An arginine on one of the target's helices is the most distinctive residue of this site: a positive charge set among tyrosines, with proline-rich loops nearby. The target is an integron-associated effector binding protein domain-containing protein from Bacillota (possibly just one domain of it), and the binder is a nanobody. Every structure and binding effect I describe is a computed prediction, not a measurement.

Target: MQTIIIVLDPGELVNPDLDLRYCVPDRIAELTNDSIRDNGYDYIDTEEHKPGPLMGIWLETEDAGENWPAVLNILQMEKFRGNDLSKSAKIYISDHEADDIENCVLVYPQ

Starting nanobody: QVQLQESGGGLVQAGGSLRLSCAASGSISDAIAVGWYRQAPGKQREFVAISLLGYTNYAGSVKGRFTISRDNAKNTVYLQMNSLEPEDTAVYYCNVDLNMRDYWGQGTQVTVSA

Backbone model:
């Protein structure tokens, strides 16, 4: 299984509701017929980023390089808890199971 | 495994203040996130405030009026609510993310009269 990680900055959100940890991956799985599935969440605490930690949503799929544009499209098409997540989210991918962004490639923005 | 109990709700006139408490049955010092949510009758539960690794964020409608805090020695999370408005009327729930599990309280009613 390969990895897609959506990284959210609560400071950039109009409504930094922690339910995003659940409703975002649930909706992605629904819209992709489980080809992209929820693989949990974690918090990313880097000293470079202030005023606080980031929130990471892990997704699993068979081909992250092929499937990550569908994730971006969903974030662009729908608001989640009143947020347009595409405005500030970052998307990382890996061709293997990755536990952190250090072993992933940033694909969005860019 | 951790139980949360809110208190401090009640009836208050607009412009008044309340302090909600959320007492935990065990240690919450390792909780990554603590938060407050509210639900008015017939509406979905909505975000009010979080403290994530000590960094706080608020819903726009309460920013500047509400303050989240916690006292780890007392295993308690607080919500100080000032300048209350009738639109703040709801059941308020506390939430703790401990060991990547969410724990929720039973809620406490806040009613703000005009």
């Amino acid at each position: 299984m390969q990895t897609i990680i959506i990284v959210l900055d609560p400071g950039e959100l109009v409504n930094p509701d922690l339910d995003l940890r659940y409703c975002v991956p649930d909706r992605i799985a629904e819209l992709t017929n489980d080809s992209i599935r929820d693989n949990g969440y974690d918090y990313i605490d880097t000293e470079e980023h202030k005023p606080g930690p980031l929130m990471g949503i892990w997704l699993e799929t068979e081909d992250a390089g092929e499937n990550w544009p569908a994730v971006l499209n969903i974030l662009q098409m729908e608001k989640f808890r009143g947020n347009d997540l595409s405005k500030s989210a970052k998307i990382y991918i890996s061709d293997h199971e990755a536990d952190d962004i250090e072993n992933c490639v940033l694909v969005y923005p860019q | 495994q951790v139980q949360l109990q809110e208190s401090g709700g009640g009836l208050v006139q607009a412009g008044g203040s309340l302090r909600l408490s959320c007492a935990a049955s065990g240690s919450i010092s390792d909780a990554i996130a603590v938060g407050w949510y509210r639900q008015a009758p017939g509406k979905q539960r909505e975000f009010v405030a979080i403290s994530l690794l000590g960094y706080t964020n608020y819903a726009g409608s309460v920013k500047g009026r509400f303050t989240i805090s916690r006292d780890n020695a007392k295993n308690t999370v607080y919500l100080q609510m000032n300048s209350l408005e009738p639109e703040d009327t709801a059941v308020y729930y506390c939430n703790v993310d401990l060991n990547m599990r969410d724990y929720w309280g039973q809620g406490t009613q806040v009613t703000v009269s005009a």

Numbering runs sequentially along each chain, with no antibody scheme. That arginine is target Arg21, and in the starting model it forms salt bridges with Asp97 and Asp102 of the binder's CDR3. CDR2 lies along the target's Pro51 to Pro53 loop, while framework residues Tyr37 and Phe47 meet the stretch from target Asn15 to Leu18. All substitutions are in the binder, and each candidate is built on the best design so far, which I call the parent.

Candidate 1 is p.Ile32Tyr/p.Leu53Val, and it is predicted to bind far more weakly than the parent. In the parent, CDR1 Ile32 rests against target Tyr43, and CDR2 Leu53 against target Asp45 and Pro53. The variant has no reliable pose. Tyrosine may be too bulky, or the beta-branched valine may suit the loop poorly, but the pair can't be separated.

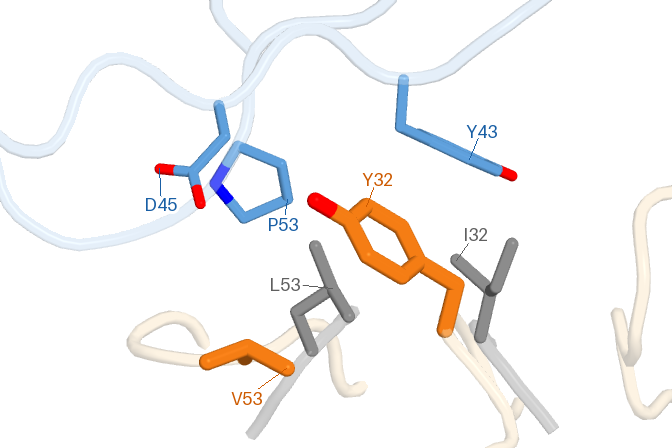
p.Ile32Tyr/p.Leu53Val near target Tyr43, Asp45 and Pro53, with old side chains gray, new ones orange and target residues blue. Only one of the repeated predictions is pictured each time, with dashes for its possible hydrogen bonds; the text goes by what most predictions agree on, which may be fewer bonds.

Candidate 2, p.Leu52Phe, performs far worse than the parent in the prediction. CDR2 Leu52 sits against target Tyr43 and Pro53, and with phenylalanine there the complex can't be modelled with confidence. Both side chains are hydrophobic, so I infer a problem of shape: a rigid ring may not fit where a branched aliphatic group does.

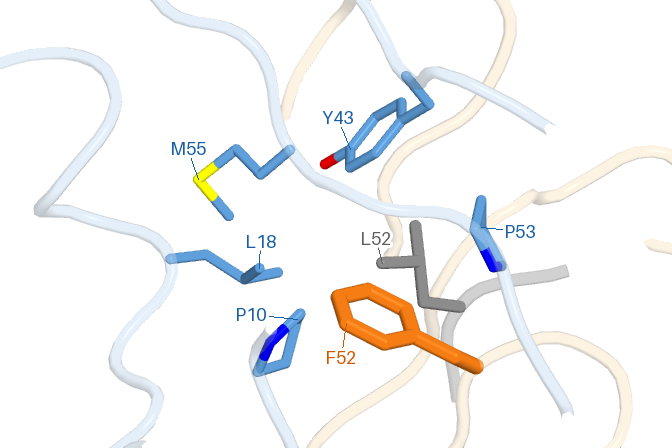
p.Leu52Phe among target Pro10, Leu18, Tyr43, Pro53 and Met55.

With candidate 3, p.Tyr55Trp/p.Asp102Gly, the modelled complex is far less stable. The parent's Tyr55 covers target Pro51, Gly52 and Pro53, while its Asp102 pairs with Arg21 and both touches and hydrogen bonds to Tyr22. No trustworthy pose emerges. Glycine can't supply those side-chain interactions, which is a plausible cause, though the larger tryptophan could also contribute.

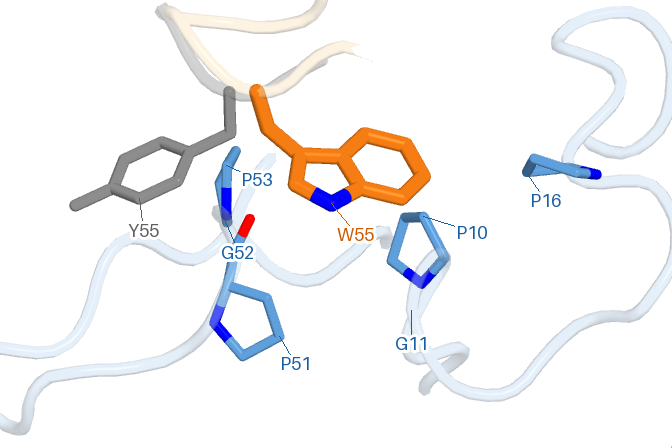
p.Tyr55Trp beside target Pro10, Gly11, Pro16 and the Pro51 to Pro53 loop.

Candidate 4 is p.Leu53Phe/p.Asp102Thr, and its predicted binding is much weaker than the parent's. Its placement on the target is again uncertain. Threonine can hydrogen bond but has no charge to offer target Arg21, and phenylalanine adds bulk where the leucine meets target Asp45 and Pro53. Either could be responsible.

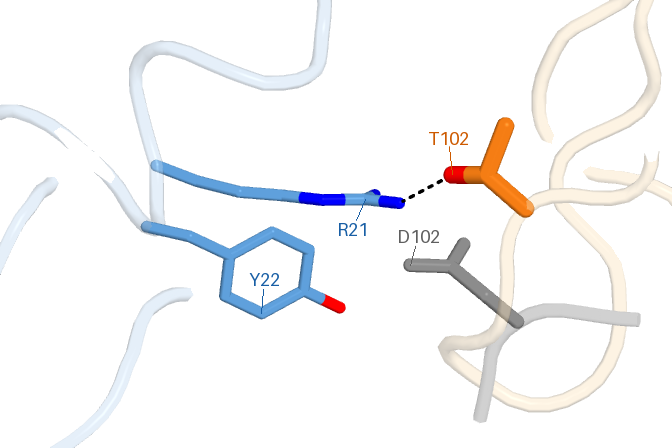
p.Asp102Thr with target Arg21 and Tyr22.

Candidate 5, p.Tyr55Phe/p.Met100Leu, is computed to perform better than the parent. Without its hydroxyl, the ring at binder position 55 keeps target Pro51 but trades Gly52 and Pro53 for Pro10 and Gly11, a largely nonpolar surface that should suit phenylalanine. In CDR3, Leu100 keeps the methionine's contacts with target Tyr41 and Tyr43, adds Asp42, and gains a backbone hydrogen bond to Tyr41. Both changes look sensible, and neither can claim the gain alone. This becomes the parent.

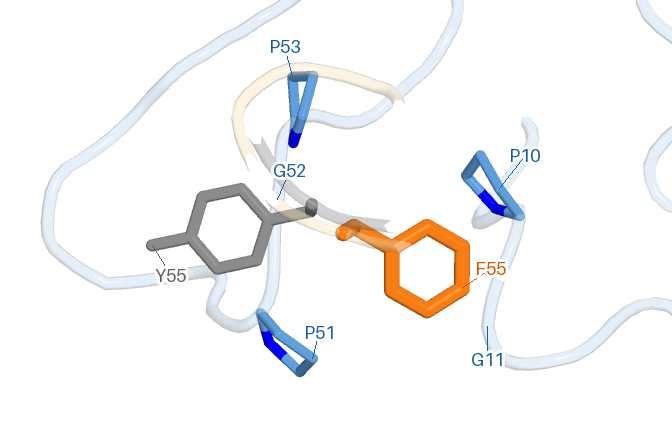
p.Tyr55Phe with target Pro10, Gly11, Pro51, Gly52 and Pro53.

Following p.Leu52Met/p.Asp102Tyr in candidate 6, the predicted complex is much less stable. Binder Leu52 by now touches target Pro10 as well as Tyr43 and Pro53, and a flexible methionine may fill that space less well. Tyrosine at 102 gives up the charge facing target Arg21. With no dependable pose and simultaneous changes, these remain guesses.

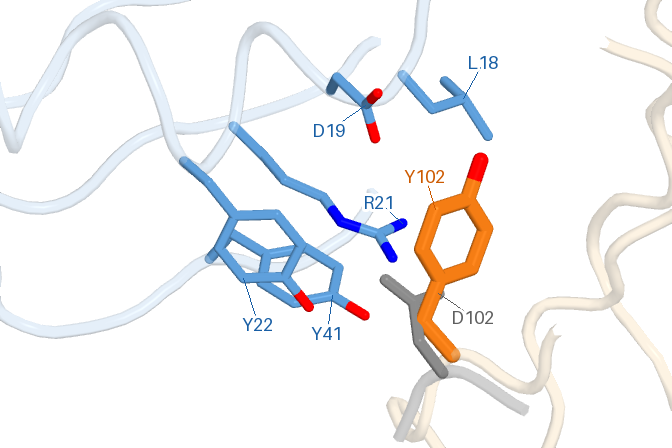
p.Asp102Tyr near target Leu18, Asp19, Arg21, Tyr22 and Tyr41.

Candidate 7 is p.Leu53Gly/p.Thr56Arg, and it is predicted to bind more tightly than the parent. Gly53 loses the leucine's packing on target Asp45 and only grazes target Pro51 and Pro53. Binder position 56 makes no lasting contact as either threonine or arginine. The gains appear elsewhere: binder Gly54 forms a backbone-to-backbone hydrogen bond with target Pro51, and Ile32 reaches target Pro53. Glycine may let CDR2 settle closer, although an indirect effect of the arginine can't be excluded. Both substitutions carry forward.

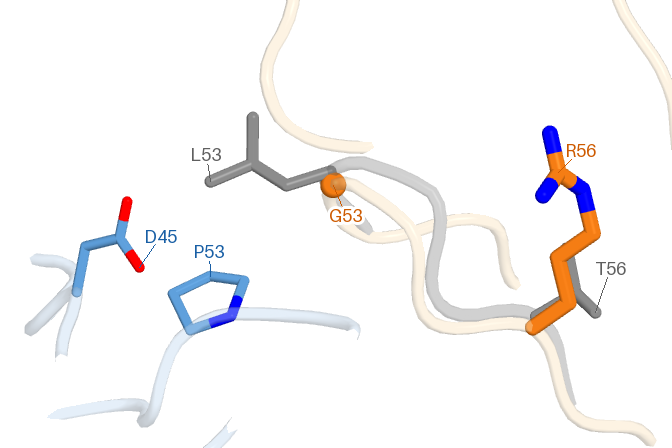
p.Leu53Gly/p.Thr56Arg with target Asp45 and Pro53.

Candidate 8, p.Asn99Arg, fares worse than the parent in the computation. Neither side chain at this CDR3 position holds a steady contact with the target, so the contacts don't explain the loss. Asn99 stays.

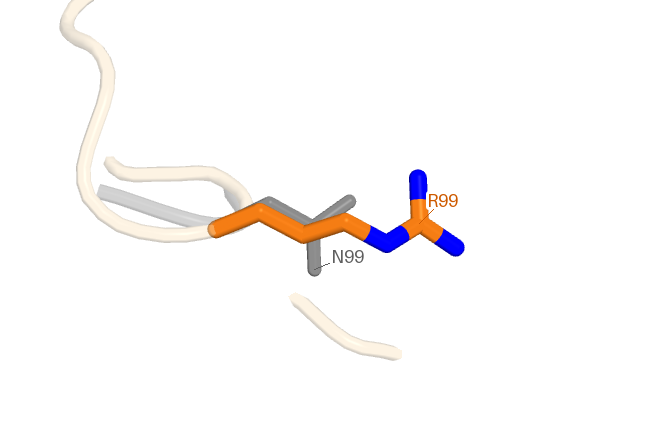
p.Asn99Arg, with no target residue close enough to be drawn.

With candidate 9, p.Phe55Tyr/p.Asp97Glu, the modelled complex is far less stable. Locally, little looks amiss. Tyr55 gains a hydrogen bond to target Asp9 and swaps Pro16 for Gly52. Glu97 retains the aspartate's salt bridge to target Arg21, along with its hydrogen bonds and packing against Tyr41 and Tyr43. Elsewhere, however, binder Arg45 loses a backbone hydrogen bond to target Arg81, Leu100 comes off Asp42, and Asp102 stops packing on Tyr22. The longer glutamate may push the partners out of register, though the restored hydroxyl could share the blame. Judge a substitution by the whole interface.

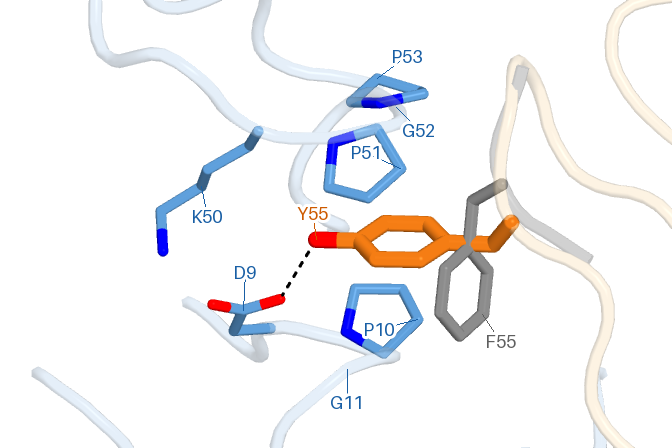
p.Phe55Tyr with target Asp9, Pro10, Gly11 and the Lys50 to Pro53 stretch.

Candidate 10 is p.Asp97Leu, and it is expected to bind far more weakly than the parent. No convincing pose is found. Leucine is close to aspartate in size and branching, but it can neither pair with target Arg21 nor accept hydrogen bonds from Tyr41 and Tyr43. As a lone substitution, it is good evidence that the carboxylate matters.

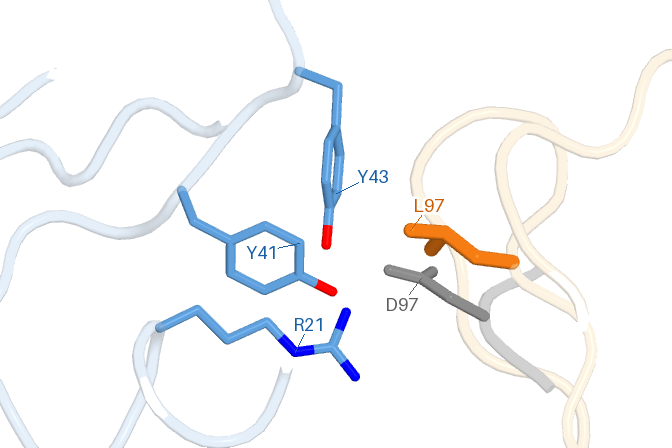
p.Asp97Leu facing target Arg21, Tyr41 and Tyr43.

Candidate 11, p.Asn57Asp, outperforms the parent in the prediction. CDR2 Asn57 only brushes target Leu13 and Pro16 in the parent, whereas Asp57 rests properly against Pro16. No salt bridge appears, so the firmer contact may help, but why a negative charge suits this spot is unclear. This is the new parent.

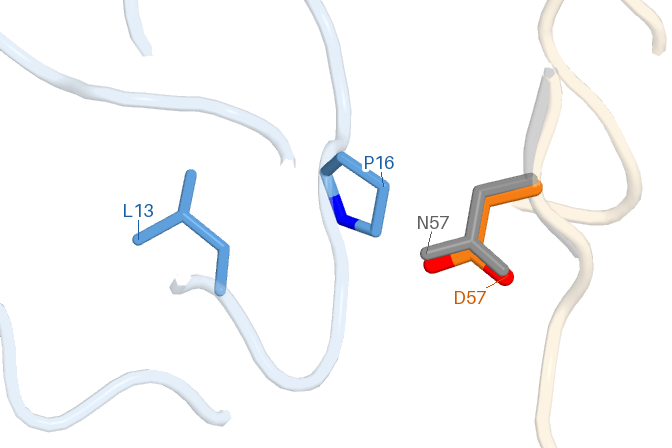
p.Asn57Asp beside target Leu13 and Pro16.

Following p.Ile50Leu in candidate 12, the computed complex is about as stable as before. Either isomer at this CDR2 position contacts target Leu18, which suggests that this hydrophobic contact is indifferent to where the side chain branches. The parent keeps Ile50.

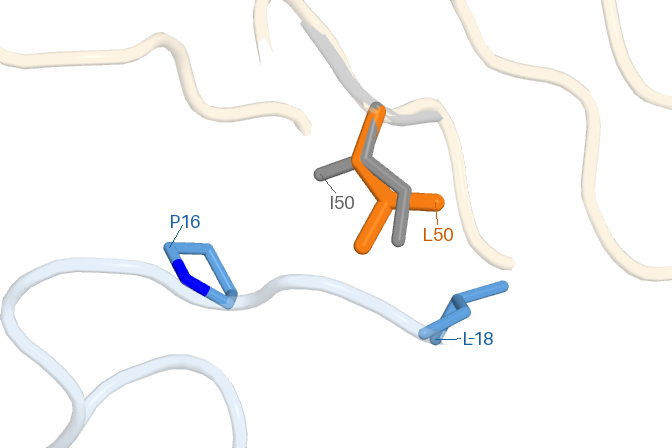
p.Ile50Leu with target Pro16 and Leu18.

Candidate 13 is p.Phe55Leu, and its predicted binding is about the same as the parent's. Leucine lets go of target Pro16 but still covers Pro10, Gly11 and Pro51, and the backbone hydrogen bond from binder position 55 to Pro51 survives. Apparently a nonpolar side chain is enough here, aromatic or not. Phe55 stays.

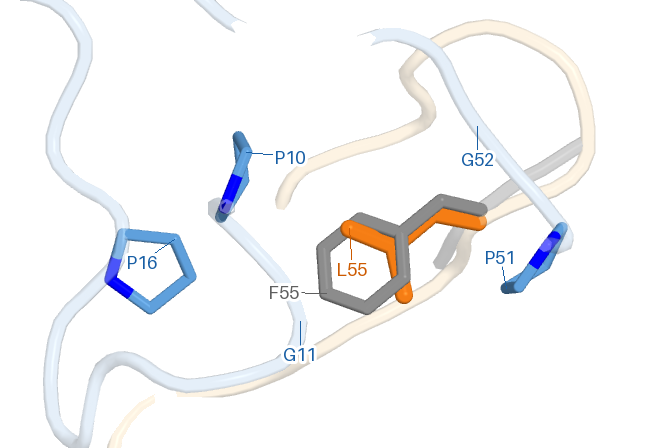
p.Phe55Leu with target Pro10, Gly11, Pro16, Pro51 and Gly52.

Candidate 14, p.Asp97Trp, does far worse than the parent in the prediction. The variant can't be placed reliably. Tryptophan removes the charge opposite target Arg21 and puts a large ring system where a small carboxylate bonds to Tyr41 and Tyr43, so both chemistry and size probably count against it.

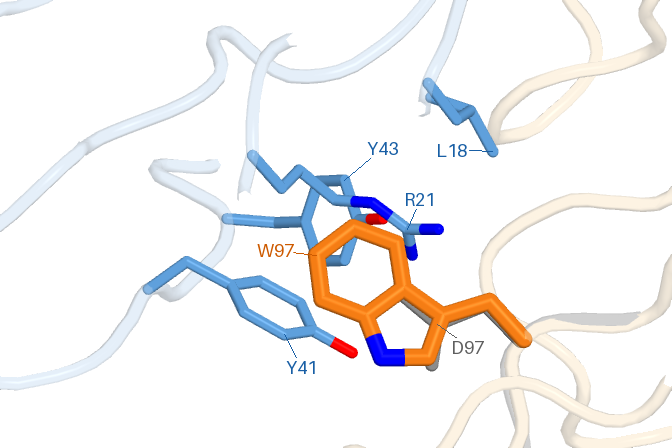
p.Asp97Trp laid onto the parent's pose, with target Leu18, Arg21, Tyr41 and Tyr43.

With candidate 15, p.Asn95Asp/p.Asp97Phe, the predicted complex is much less stable. CDR3 Asn95 hardly reaches target Leu18 and Arg21, while Asp95 forms a salt bridge with that arginine. Phe97 still lies against target Tyr41 and Tyr43, but without the aspartate's salt bridge or hydrogen bonds. New contacts appear, with binder Ala33 on target Tyr43, Tyr37 on Asp19, and Trp104 hydrogen bonding to Tyr22. Meanwhile Leu100 loses its backbone hydrogen bond and its packing on target Tyr41 and Asp42. My reading is that a salt bridge from another position can't replace the whole network around Asp97.

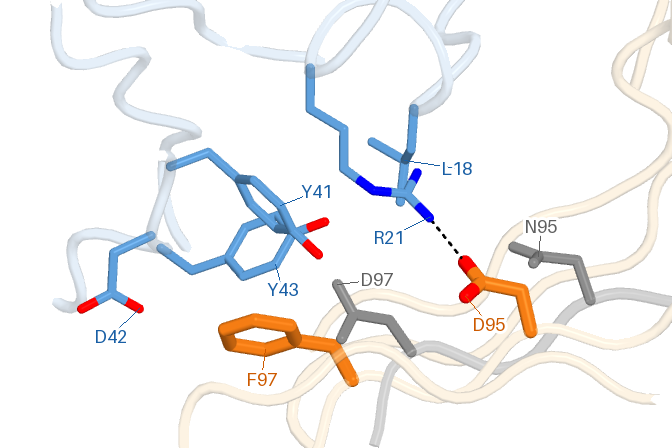
p.Asn95Asp/p.Asp97Phe with target Leu18, Arg21, Tyr41, Asp42 and Tyr43.

Candidate 16 is p.Leu52Thr/p.Gly53Pro, and it is predicted to bind far more weakly than the parent. There is no credible pose to inspect. Threonine is shorter and more polar than the leucine nestled against target Pro10, Tyr43 and Pro53. Proline restricts a backbone where glycine allows close approach to target Pro51. Either could unseat CDR2.

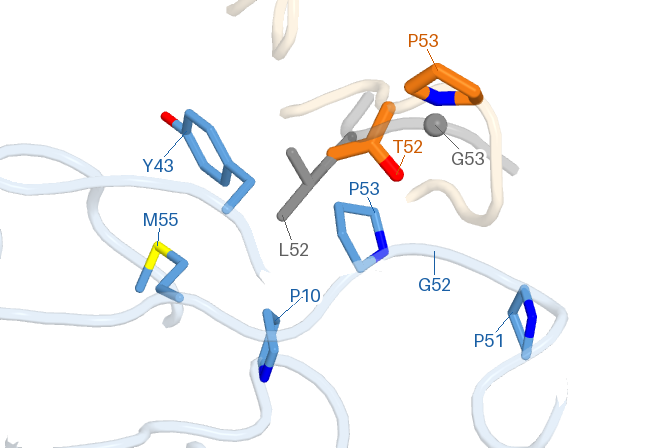
p.Leu52Thr/p.Gly53Pro laid onto the parent's pose, with target Pro10, Tyr43, Pro51, Gly52, Pro53 and Met55.

The best design overall is candidate 11, which carries p.Leu53Gly/p.Tyr55Phe/p.Thr56Arg/p.Asn57Asp/p.Met100Leu. It is predicted to bind far better than the starting nanobody, and its interface is modelled with confidence.

Final nanobody: QVQLQESGGGLVQAGGSLRLSCAASGSISDAIAVGWYRQAPGKQREFVAISLGGFRDYAGSVKGRFTISRDNAKNTVYLQMNSLEPEDTAVYYCNVDLNLRDYWGQGTQVTVSA

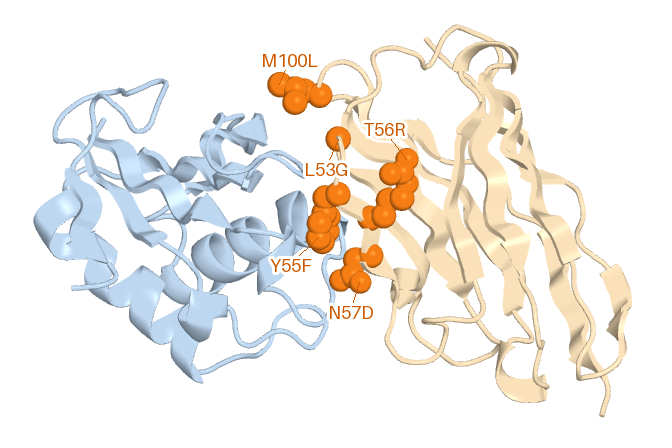
The whole final complex, with the target pale blue, the binder pale orange and side chains that differ from the start shown as orange spheres.

So what does this target want? The predictions favor, above all, an aspartate at binder position 97, where it engages target Arg21, Tyr41 and Tyr43 together. They also favor keeping Asp102 against Arg21 and Tyr22, with the caveat that it is never replaced on its own. Beside this polar core, Leu100 fits along the target's Tyr41 to Tyr43 strand.

In CDR2, the models prefer leucine at 52, a nonpolar phenylalanine or leucine at 55, and aspartate at 57, while isoleucine and leucine serve equally at 50. Glycine at 53, adopted together with Arg56, goes with backbone hydrogen bonding to target Pro51. Binder Ile32, Tyr37, Arg45 and Phe47 complete the predicted interface, though none is tested alone.

The predictions argue against hydrophobic replacements at 97, phenylalanine at 52 and arginine at 99. More tentatively, since the evidence comes from paired substitutions, they disfavor glutamate at 97, an uncharged residue at 102, methionine or threonine at 52, tyrosine at 32, tryptophan or tyrosine at 55, and valine, phenylalanine or proline at 53.